The target is a segment of bacterial polyribonucleotide nucleotidyltransferase, an enzyme that degrades RNA. The binding site covers several beta strands, the neighbouring loops and a short piece of helix, and it mixes exposed hydrophobic side chains with charged ones.

Target sequence: MKIAATDGDKAQHAIRRIEEITAEIEVGRIYNGKVTRIVDFGAFVAIGGGKEGLVHISQIADKRVEKVTDYLQMGQEVPVKVLEVDRQGRVRLSIKEATEQTPSAAAPEAPAAEQGE

The binder is an antibody Fv, which starts as: VH: QVQLVQSGAEVKKPGASVKVSCKGSGYTFRVYVIHWVRQAPGQRLEWIGEIDLSNGKPYYNQKFKGRVTLTVDISASTAYMELSSLRSEDTAVYYCARLDLWLGLPSDGGVWGQGTLVTVSS VL: DVVMTQSPLSLPVTPGEPASISCRSSQSLVDSQGYNYINWYLQKPGQSPQLLIYGASNRASGVPDRFSGSGSGTDFTLKISRVEAEDVGVYYCMQLLKRPITFGQGTKVEIK

Here is the predicted structure of the unmutated complex.
């Protein structure tokens, strides 16, 4: 990657963009995610920084989930906990475990949680 | 090194049940979902179901629903498959396996148990 | 259920020659990010299946580079650039996008 900077401000901006792209995802941390794809075995969730993980259908809720679409929809914002990270930046996520750490909410959605971003 | 070690071969009569175990080994073994697959003589591989080892939640191929039960002993990282009301066509080698390789973990790549032959004869 | 259809079902080869195995799915296996939910396995005589290719084109760890996979959507190919005696066995494609997970019929590769 070539980085061409003409002054100190441009160099600092480029350095910060590189750091954001390379930031490591922490196992055990909760992120504010956005559902990007739904498949039979779960949902893919973007967690920022160009990173995406999978919530397996067994990790959506405490109760048994028969169909992912009964609980999640495209574009839904949802807190997710990182269970494991691979070398390609793909992660295993849990909605169930992230919800267990949030204040008691009746719904799985938390649309007002703007500070979680 | 991650390994899946299965229980030994079984011979059963029609109408009986069989329970096959699948133990993960490796001191840092991390497996969230184990799949069960069988192969009857001369037939293609057939998916039975999957179970999340972290919470014991199973999902079944509808073909086997009502006859198969998948369970887990979470503390022992051991999965179990029980198939009831056995018929002669249930004669097969039964495998446990990690199939969800889209996660890209090299140590998880295609790990299958050694297989358990279940013979159902009248 | 997604039907996986392999061809050929039997493939006798001379050592050192290439081999090509086709797999077609009854439904698309590619997602919006371009990932194809298809793996290839080799079951050597008397062994459990072993992974060769995941995601249509990625070689699993320890798999020789003479094995390659290609294709997208519904049509997929496994190629062996130069077959060796140790490559004999039955090759299976498997889709894992839809449940139930389904396998192709298998392609038996053997030395002629």
């Amino acid at each position: 990657m070539k980085i061409a900077a003409t002054d100190g401000d441009k160099a600092q901006h480029a350095i910060r963009r590189i750091e954001e792209i390379t930031a490591e995802i922490e196992v055990g941390r909760i992120y504010n995610g956005k559902v990007t794809r739904i498949v039979d075995f779960g949902a893919f969730v973007a967690i920022g920084g160009g990173k995406e993980g999978l919530v397996h259908i067994s990790q959506i809720a405490d109760k048994r989930v028969e169909k992912v679409t009964d609980y999640l929809q495209m574009g839904q914002e949802v807190p997710v906990k990182v269970l494991e990270v691979d070398r390609q930046g793909r992660v295993r996520l849990s909605i169930k475990e992230a919800t267990e750490q949030t204040p008691s909410a009746a719904a799985p959605e938390a649309p007002a949680a703007e500070q979680g971003e | 090194q991650v390994q899946l070690v299965q229980s030994g071969a079984e011979v059963k009569k029609p109408g009986a049940s069989v329970k096959v175990s699948c133990k993960g080994s490796g001191y840092t073994f991390r497996v969230y979902v184990i799949h069960w697959v069988r192969q009857a003589p001369g037939q293609r591989l057939e998916w039975i179901g999957e179970i999340d080892l972290s919470n014991g939640k199973p999902y079944y191929n509808q073909k086997f629903k009502g006859r198969v039960t998948l369970t887990v002993d979470i503390s022992a990282s051991t999965a179990y498959m029980e198939l009831s009301s056995l018929r002669s066509e249930d004669t097969a080698v039964y495998y446990c396996a990690r199939l969800d390789l889209w996660l890209g973990l090299p140590s998880d790549g295609g790990v299958w148990g050694q297989g358990t032959l279940v013979t159902v004869s009248s | 259920d997604v039907v996986m259809t392999q061809s050929p079902l039997s493939l006798p080869v001379t050592p050192g020659e290439p081999a090509s195995i086709s797999c077609r799915s009854s439904q698309s296996l590619v997602d919006s990010q371009g990932y194809n939910y298809i793996n290839w396995y080799l079951q050597k005589p008397g062994q459990s299946p072993q992974l060769l290719i995941y995601g249509a084109s990625n070689r699993a760890s320890g798999v020789p580079d003479r094995f390659s996979g290609s294709g997208s959507g519904t049509d997929f190919t496994l190629k062996i650039s130069r077959v060796e005696a140790e490559d004999v066995g039955v090759y299976y494609c498997m889709q894992l996008l839809k449940r139930p997970i389904t396998f192709g019929q298998g392609t038996k590769v053997e030395i002629k």

All structures and binding effects here come from computation, not from measurement. Numbering runs sequentially along each chain, without an antibody scheme. Binder residues are labelled heavy or light, and all others are the target's.

At the start, CDR-H2 lies along the target from His56 to Val65, heavy Trp102 rests on Phe44 and Leu54, and the light chain meets Arg37, Asp40 and Phe41. Each step mutates the best variant so far, the working design, and is compared with it.

Step 1 combines heavy Thr28Asn and heavy Lys57Ile, and predicted recognition of the target is better. The lysine hydrogen-bonds to the backbone of Ser58, Ala61, Asp62 and Lys63, whereas isoleucine keeps only the packing against Ser58. Heavy Asn28 just grazes Glu84, where threonine has no lasting contact. Giving up hydrogen bonds may cost little if the lysine has to shed water to form them, but the contacts don't establish the cause. Both mutations carry forward.

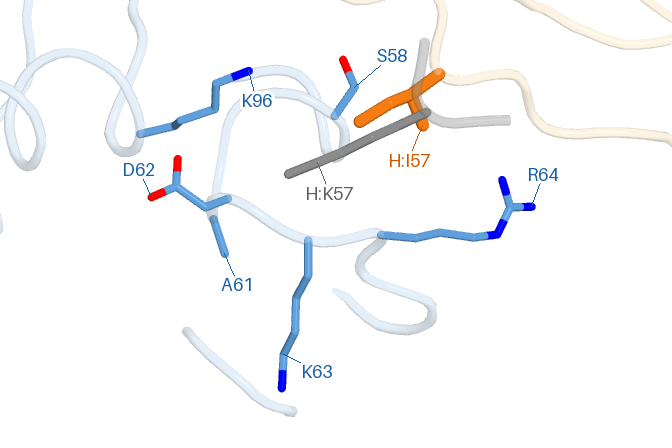
Heavy Lys57Ile, with the old side chain gray, the new one orange, and target residues including Ser58, Asp62 and Arg64 blue. Dashes in these pictures mark polar contacts in a single prediction; only those that persist from model to model count as bonds in the text.

In step 2, the binder with heavy Tyr59Gly and heavy Asp108Tyr is expected to bind far less avidly than the working design. Heavy Tyr59 lies against Ile57, Ser58 and Arg64 and hydrogen-bonds to the Val65 backbone, and glycine does none of this. Heavy Asp108 trades salt bridges with Arg87 and Arg90 for a tyrosine that skims Glu84. Either loss could outweigh the new packing of heavy Tyr60 on Arg64, and the pair is dropped.

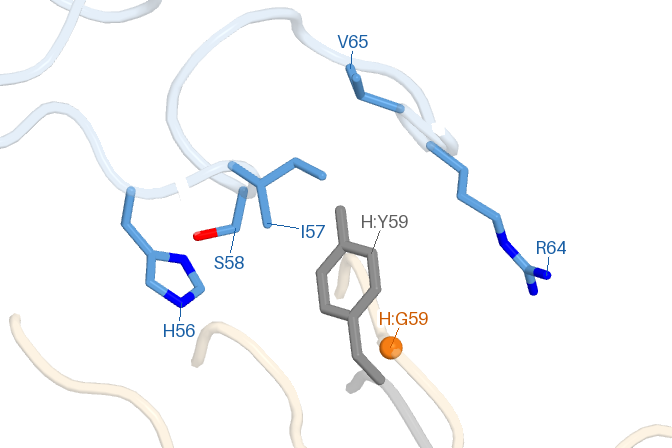
Heavy Tyr59Gly beside target Ile57, Ser58, Arg64 and Val65.

Step 3 makes heavy Tyr59Phe and heavy Asp108Leu, after which the modelled complex is less stable. Phenylalanine still meets Ile57, but it loses Ser58 and Arg64 and has no hydroxyl for Val65. Leucine cannot replace the salt bridges to Arg87 and Arg90. Keeping a ring may be why the loss is milder than in step 2, though both positions differ. Neither mutation is kept.

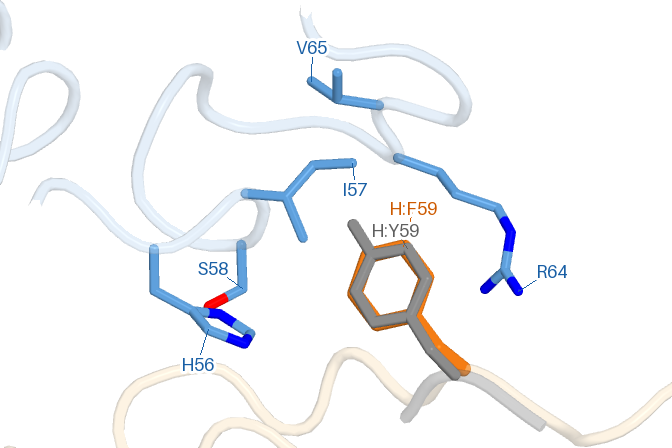
Heavy Tyr59Phe with target Ile57, Ser58, Arg64 and Val65.

In step 4, heavy Ser54Asp with light Leu97Ala seems to leave predicted complex formation essentially unaffected. Aspartate preserves the serine's hydrogen bond to Gln59 and adds a salt bridge to Lys96, but sits near the negative Glu97. Alanine gives up the leucine's packing on Val39 and only brushes Asp40. Elsewhere, heavy Trp102 picks up Gly53 and heavy Leu103 picks up Arg37. Gains and losses plausibly cancel, and the working design stays.

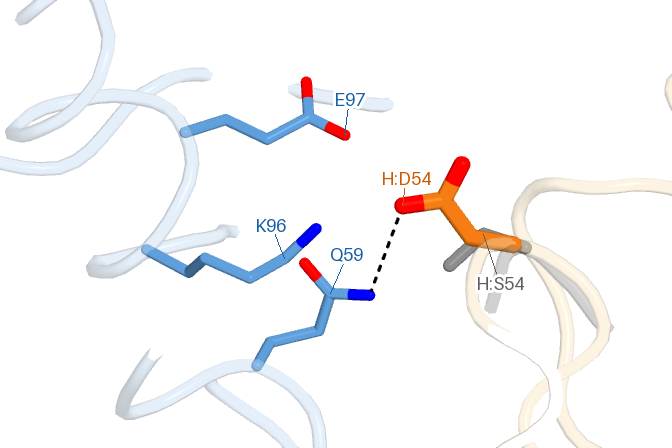
Heavy Ser54Asp near target Gln59, Lys96 and Glu97.

With heavy Tyr59Phe and heavy Leu105Trp installed in step 5, the Fv is predicted to be a much inferior binder. Phenylalanine contacts His56 and Ile57, again without the Val65 hydrogen bond. Tryptophan keeps the leucine's contact with Arg90 and extends to Gly89, while heavy Val31 gains Arg92 and light Gln33 loses its hydrogen bond to Arg37. The added packing apparently fails to repay what is lost, and the bulkier ring may carry its own cost. Both are discarded.

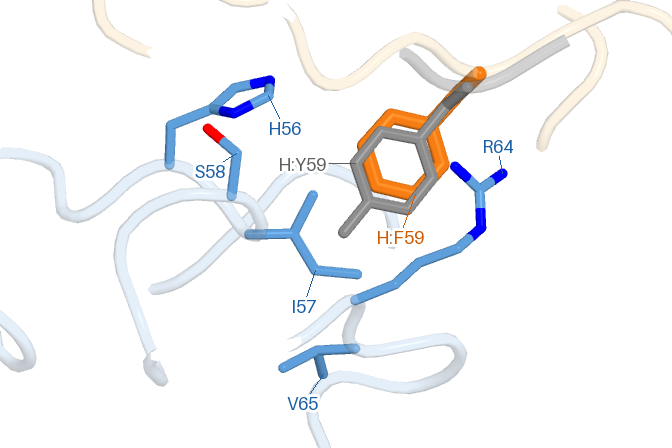
Heavy Tyr59Phe among target His56, Ile57, Arg64 and Val65.

Carrying heavy Arg30Gln and heavy Asp100Thr, the modelled complex of step 6 appears less stable than that of the working design. Neither residue at heavy position 30 holds a steady contact in this comparison, while threonine removes the salt bridge from heavy Asp100 to Arg90. That lost charge pair is the likelier cause, although it isn't tested alone. The pair is set aside.

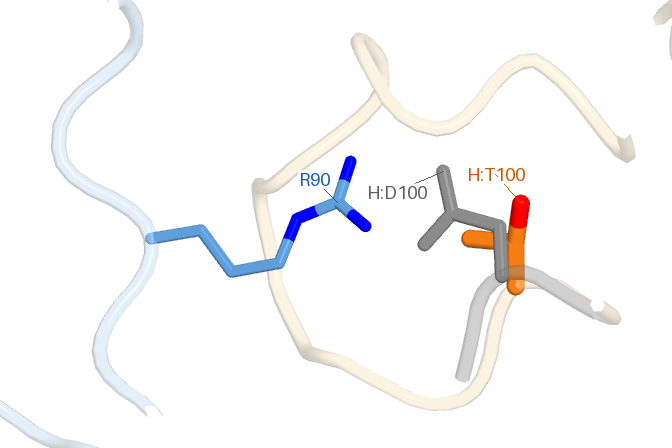
Heavy Asp100Thr next to target Arg90.

In the light Tyr35Asn variant of step 7, computed recognition of the target is about the same. The tyrosine ring lies against Arg37, which asparagine hardly reaches, and light Gln33 also loses its hydrogen bond to that arginine. These particular contacts therefore seem to contribute little. The tyrosine stays.

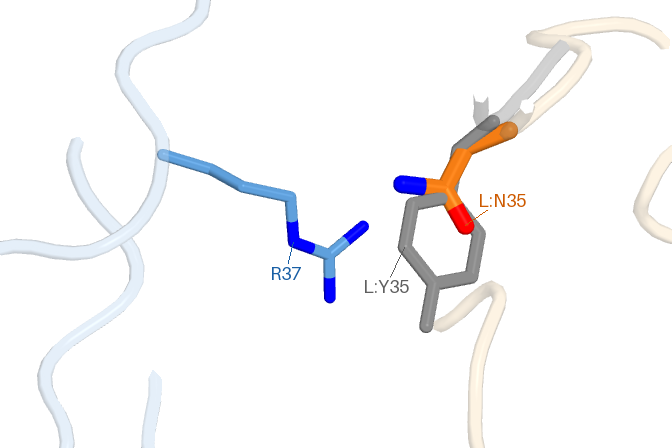
Light Tyr35Asn next to target Arg37.

Step 8 brings heavy Pro58Thr and light Leu96Phe, and this binder is expected to bind more avidly than the working design. Heavy position 58 hydrogen-bonds to Arg64 through its backbone with either side chain. Light Leu96 scarcely reaches Phe41, whereas phenylalanine packs against it. Aromatic packing is an appealing explanation, but replacing a proline could also ease the backbone of CDR-H2. Both join the working design.

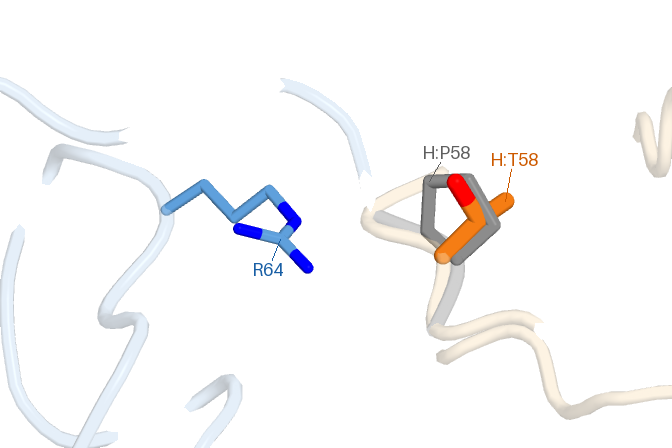
Heavy Pro58Thr alongside target Arg64.

Following heavy Tyr32Lys in step 9, the predicted complex is about equally stable. The tyrosine rests on Arg92. Lysine instead forms a salt bridge with Glu84, but brings its positive charge close to Arg92, and heavy Trp102 loses contact with that arginine. With opposite target charges so close together, attraction and repulsion probably offset each other. The mutation is not adopted.

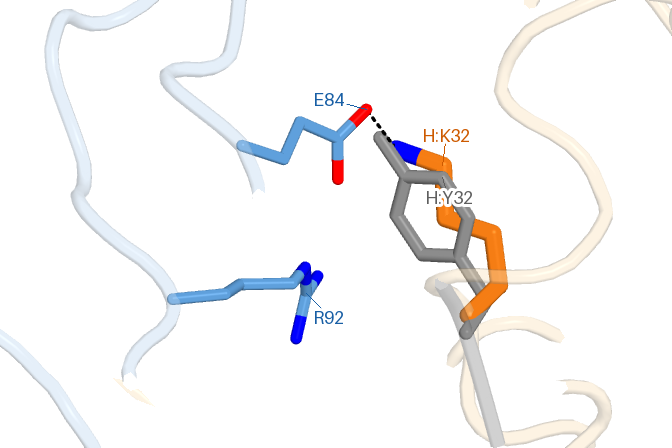
Heavy Tyr32Lys with target Glu84 and Arg92.

In step 10, heavy Asp100Glu plus heavy Ser107Asp seems to leave computed complex formation much as it is. The longer glutamate retains the Arg90 salt bridge, packs along that side chain and also pairs with Arg92, but it approaches the negative Asp86. Heavy position 107 only grazes Arg90 before and after. Again, a new attraction may be paid for by a repulsion, and neither mutation carries forward.

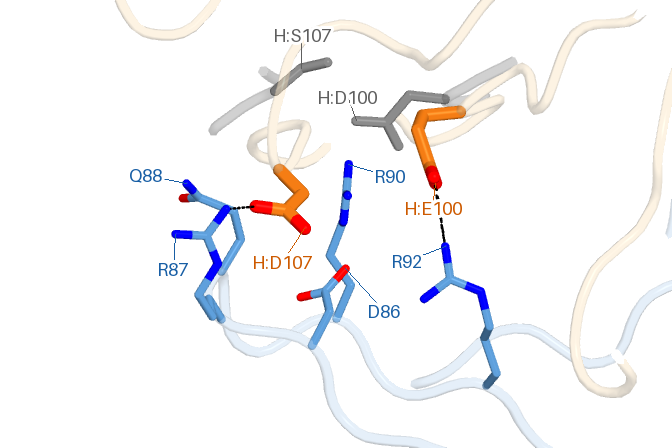
Heavy Asp100Glu and heavy Ser107Asp near target Asp86, Arg90 and Arg92.

Step 11 installs heavy Tyr59Glu alone, and the prediction is an inferior binder. Glutamate makes a salt bridge with Arg64, but the ring's packing on Ile57 and Arg64 goes, as do its hydrogen bond to Val65 and the backbone bond from heavy Thr58 to Arg64. Farther off, heavy Arg98 comes near the like-charged Arg90 and heavy Asp108 meets Gln88. This single mutation suggests that a complementary charge cannot stand in for the tyrosine's fit, and the tyrosine remains.

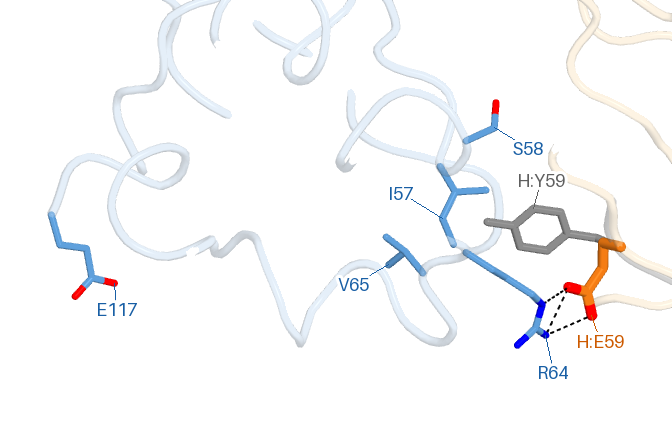
Heavy Tyr59Glu facing target Ile57, Ser58, Arg64 and Val65.

Carrying heavy Glu50Ile in step 12, the modelled complex appears about as stable as that of the working design. A hydrogen bond to His56 gives way to a marginal touch. Meanwhile heavy Arg30 pairs with Glu97, heavy Asp108 contacts Gln88, and light Arg99 settles against Asp40. Either the hydrogen bond is worth little or these gains cover for it. The glutamate is retained.

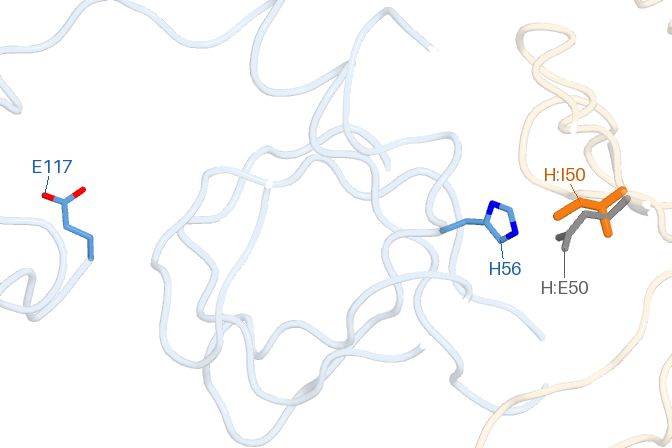
Heavy Glu50Ile with target His56 and Glu117.

In the heavy Leu53Pro variant of step 13, predicted recognition is better. Neither side chain makes a lasting contact with the target, so contacts don't explain this. Proline restricts the backbone and might hold its neighbours, heavy Asp52 and heavy Ser54, in position for their hydrogen bonds at Ser58 and Gln59. The mutation enters the working design.

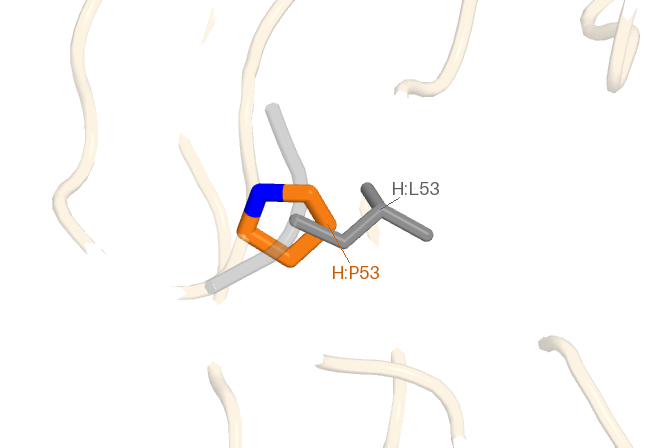
Heavy Leu53Pro, with no target residue close enough to be drawn.

For step 14, the binder with heavy Val33Asn and heavy Ile57Lys is expected to bind far less avidly than the working design. Beforehand, the valine sits on His56 and the isoleucine on Ser58 and Arg64. The variant cannot be placed reliably on the target, so its contacts are unknown. The starting design accommodates this lysine, which casts suspicion on the polar asparagine, but the background has changed since then. Both are rejected.

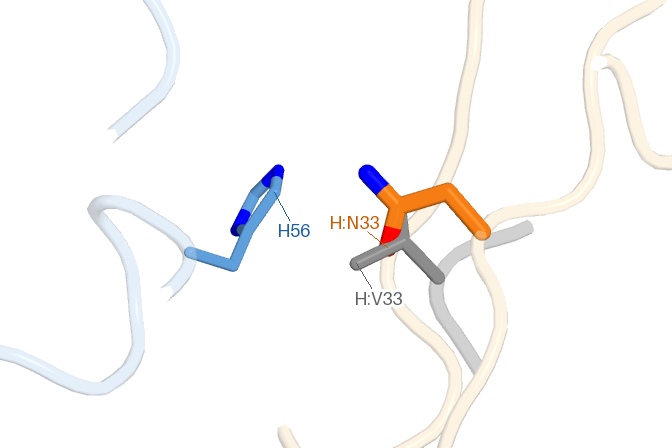
Heavy Val33Asn shown with target His56.

Following heavy Asn55Tyr and light Phe96Asn in step 15, the computed complex is less stable. Heavy position 55 exchanges a hydrogen bond to the Ser58 backbone for packing on Gln59, Lys96 and Glu97 and a hydrogen bond to Glu97. Light Asn96 keeps little of the Phe41 contact. Heavy Arg98 also nears the positive Arg92, and heavy Leu103 gains packing on Arg37 as light Tyr35 loses it. A cost for removing the ring would agree with step 8, though neither step isolates it. The working design is unchanged.

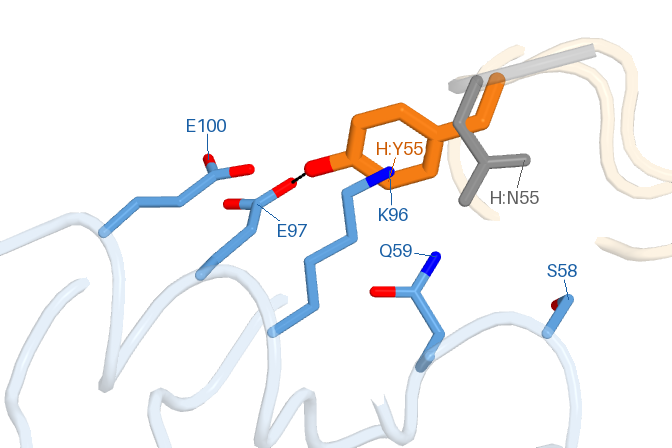
Heavy Asn55Tyr among target Ser58, Gln59, Lys96 and Glu97.

The best design overall is the one from step 13, carrying heavy Thr28Asn, heavy Leu53Pro, heavy Lys57Ile, heavy Pro58Thr and light Leu96Phe. It is predicted to bind far better than the start, and its interface is modelled with confidence.

Its sequence: VH: QVQLVQSGAEVKKPGASVKVSCKGSGYNFRVYVIHWVRQAPGQRLEWIGEIDPSNGITYYNQKFKGRVTLTVDISASTAYMELSSLRSEDTAVYYCARLDLWLGLPSDGGVWGQGTLVTVSS VL: DVVMTQSPLSLPVTPGEPASISCRSSQSLVDSQGYNYINWYLQKPGQSPQLLIYGASNRASGVPDRFSGSGSGTDFTLKISRVEAEDVGVYYCMQFLKRPITFGQGTKVEIK

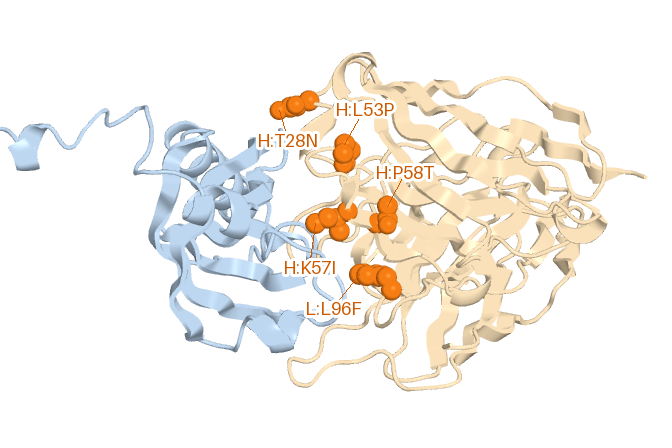
The whole final complex, with the target pale blue, the binder pale orange and the side chains that differ from the start as orange spheres.

So what does this target want? The predictions most consistently favor tyrosine at heavy position 59, with its ring against Ile57 and Arg64 and a hydrogen bond to the Val65 backbone. Every variant lacking it fares worse. They also favor acidic residues at heavy positions 100 and 108 facing Arg90, an aromatic ring at light position 96 against Phe41, and nonpolar side chains at heavy positions 33 and 57, though that evidence all comes from paired mutations. Proline at heavy position 53 is favored in its own right. Heavy Trp102 on Phe44 and Leu54 and heavy Asp52 at Ser58 and Gln59 also look central in the model, but neither is varied.

The predictions are more tolerant at heavy positions 32 and 50 and light position 35. They offer no clear reward for a new salt bridge that lands beside a like charge, and they argue against trading a well-fitted ring for a charge or removing the acids that face the target's arginines.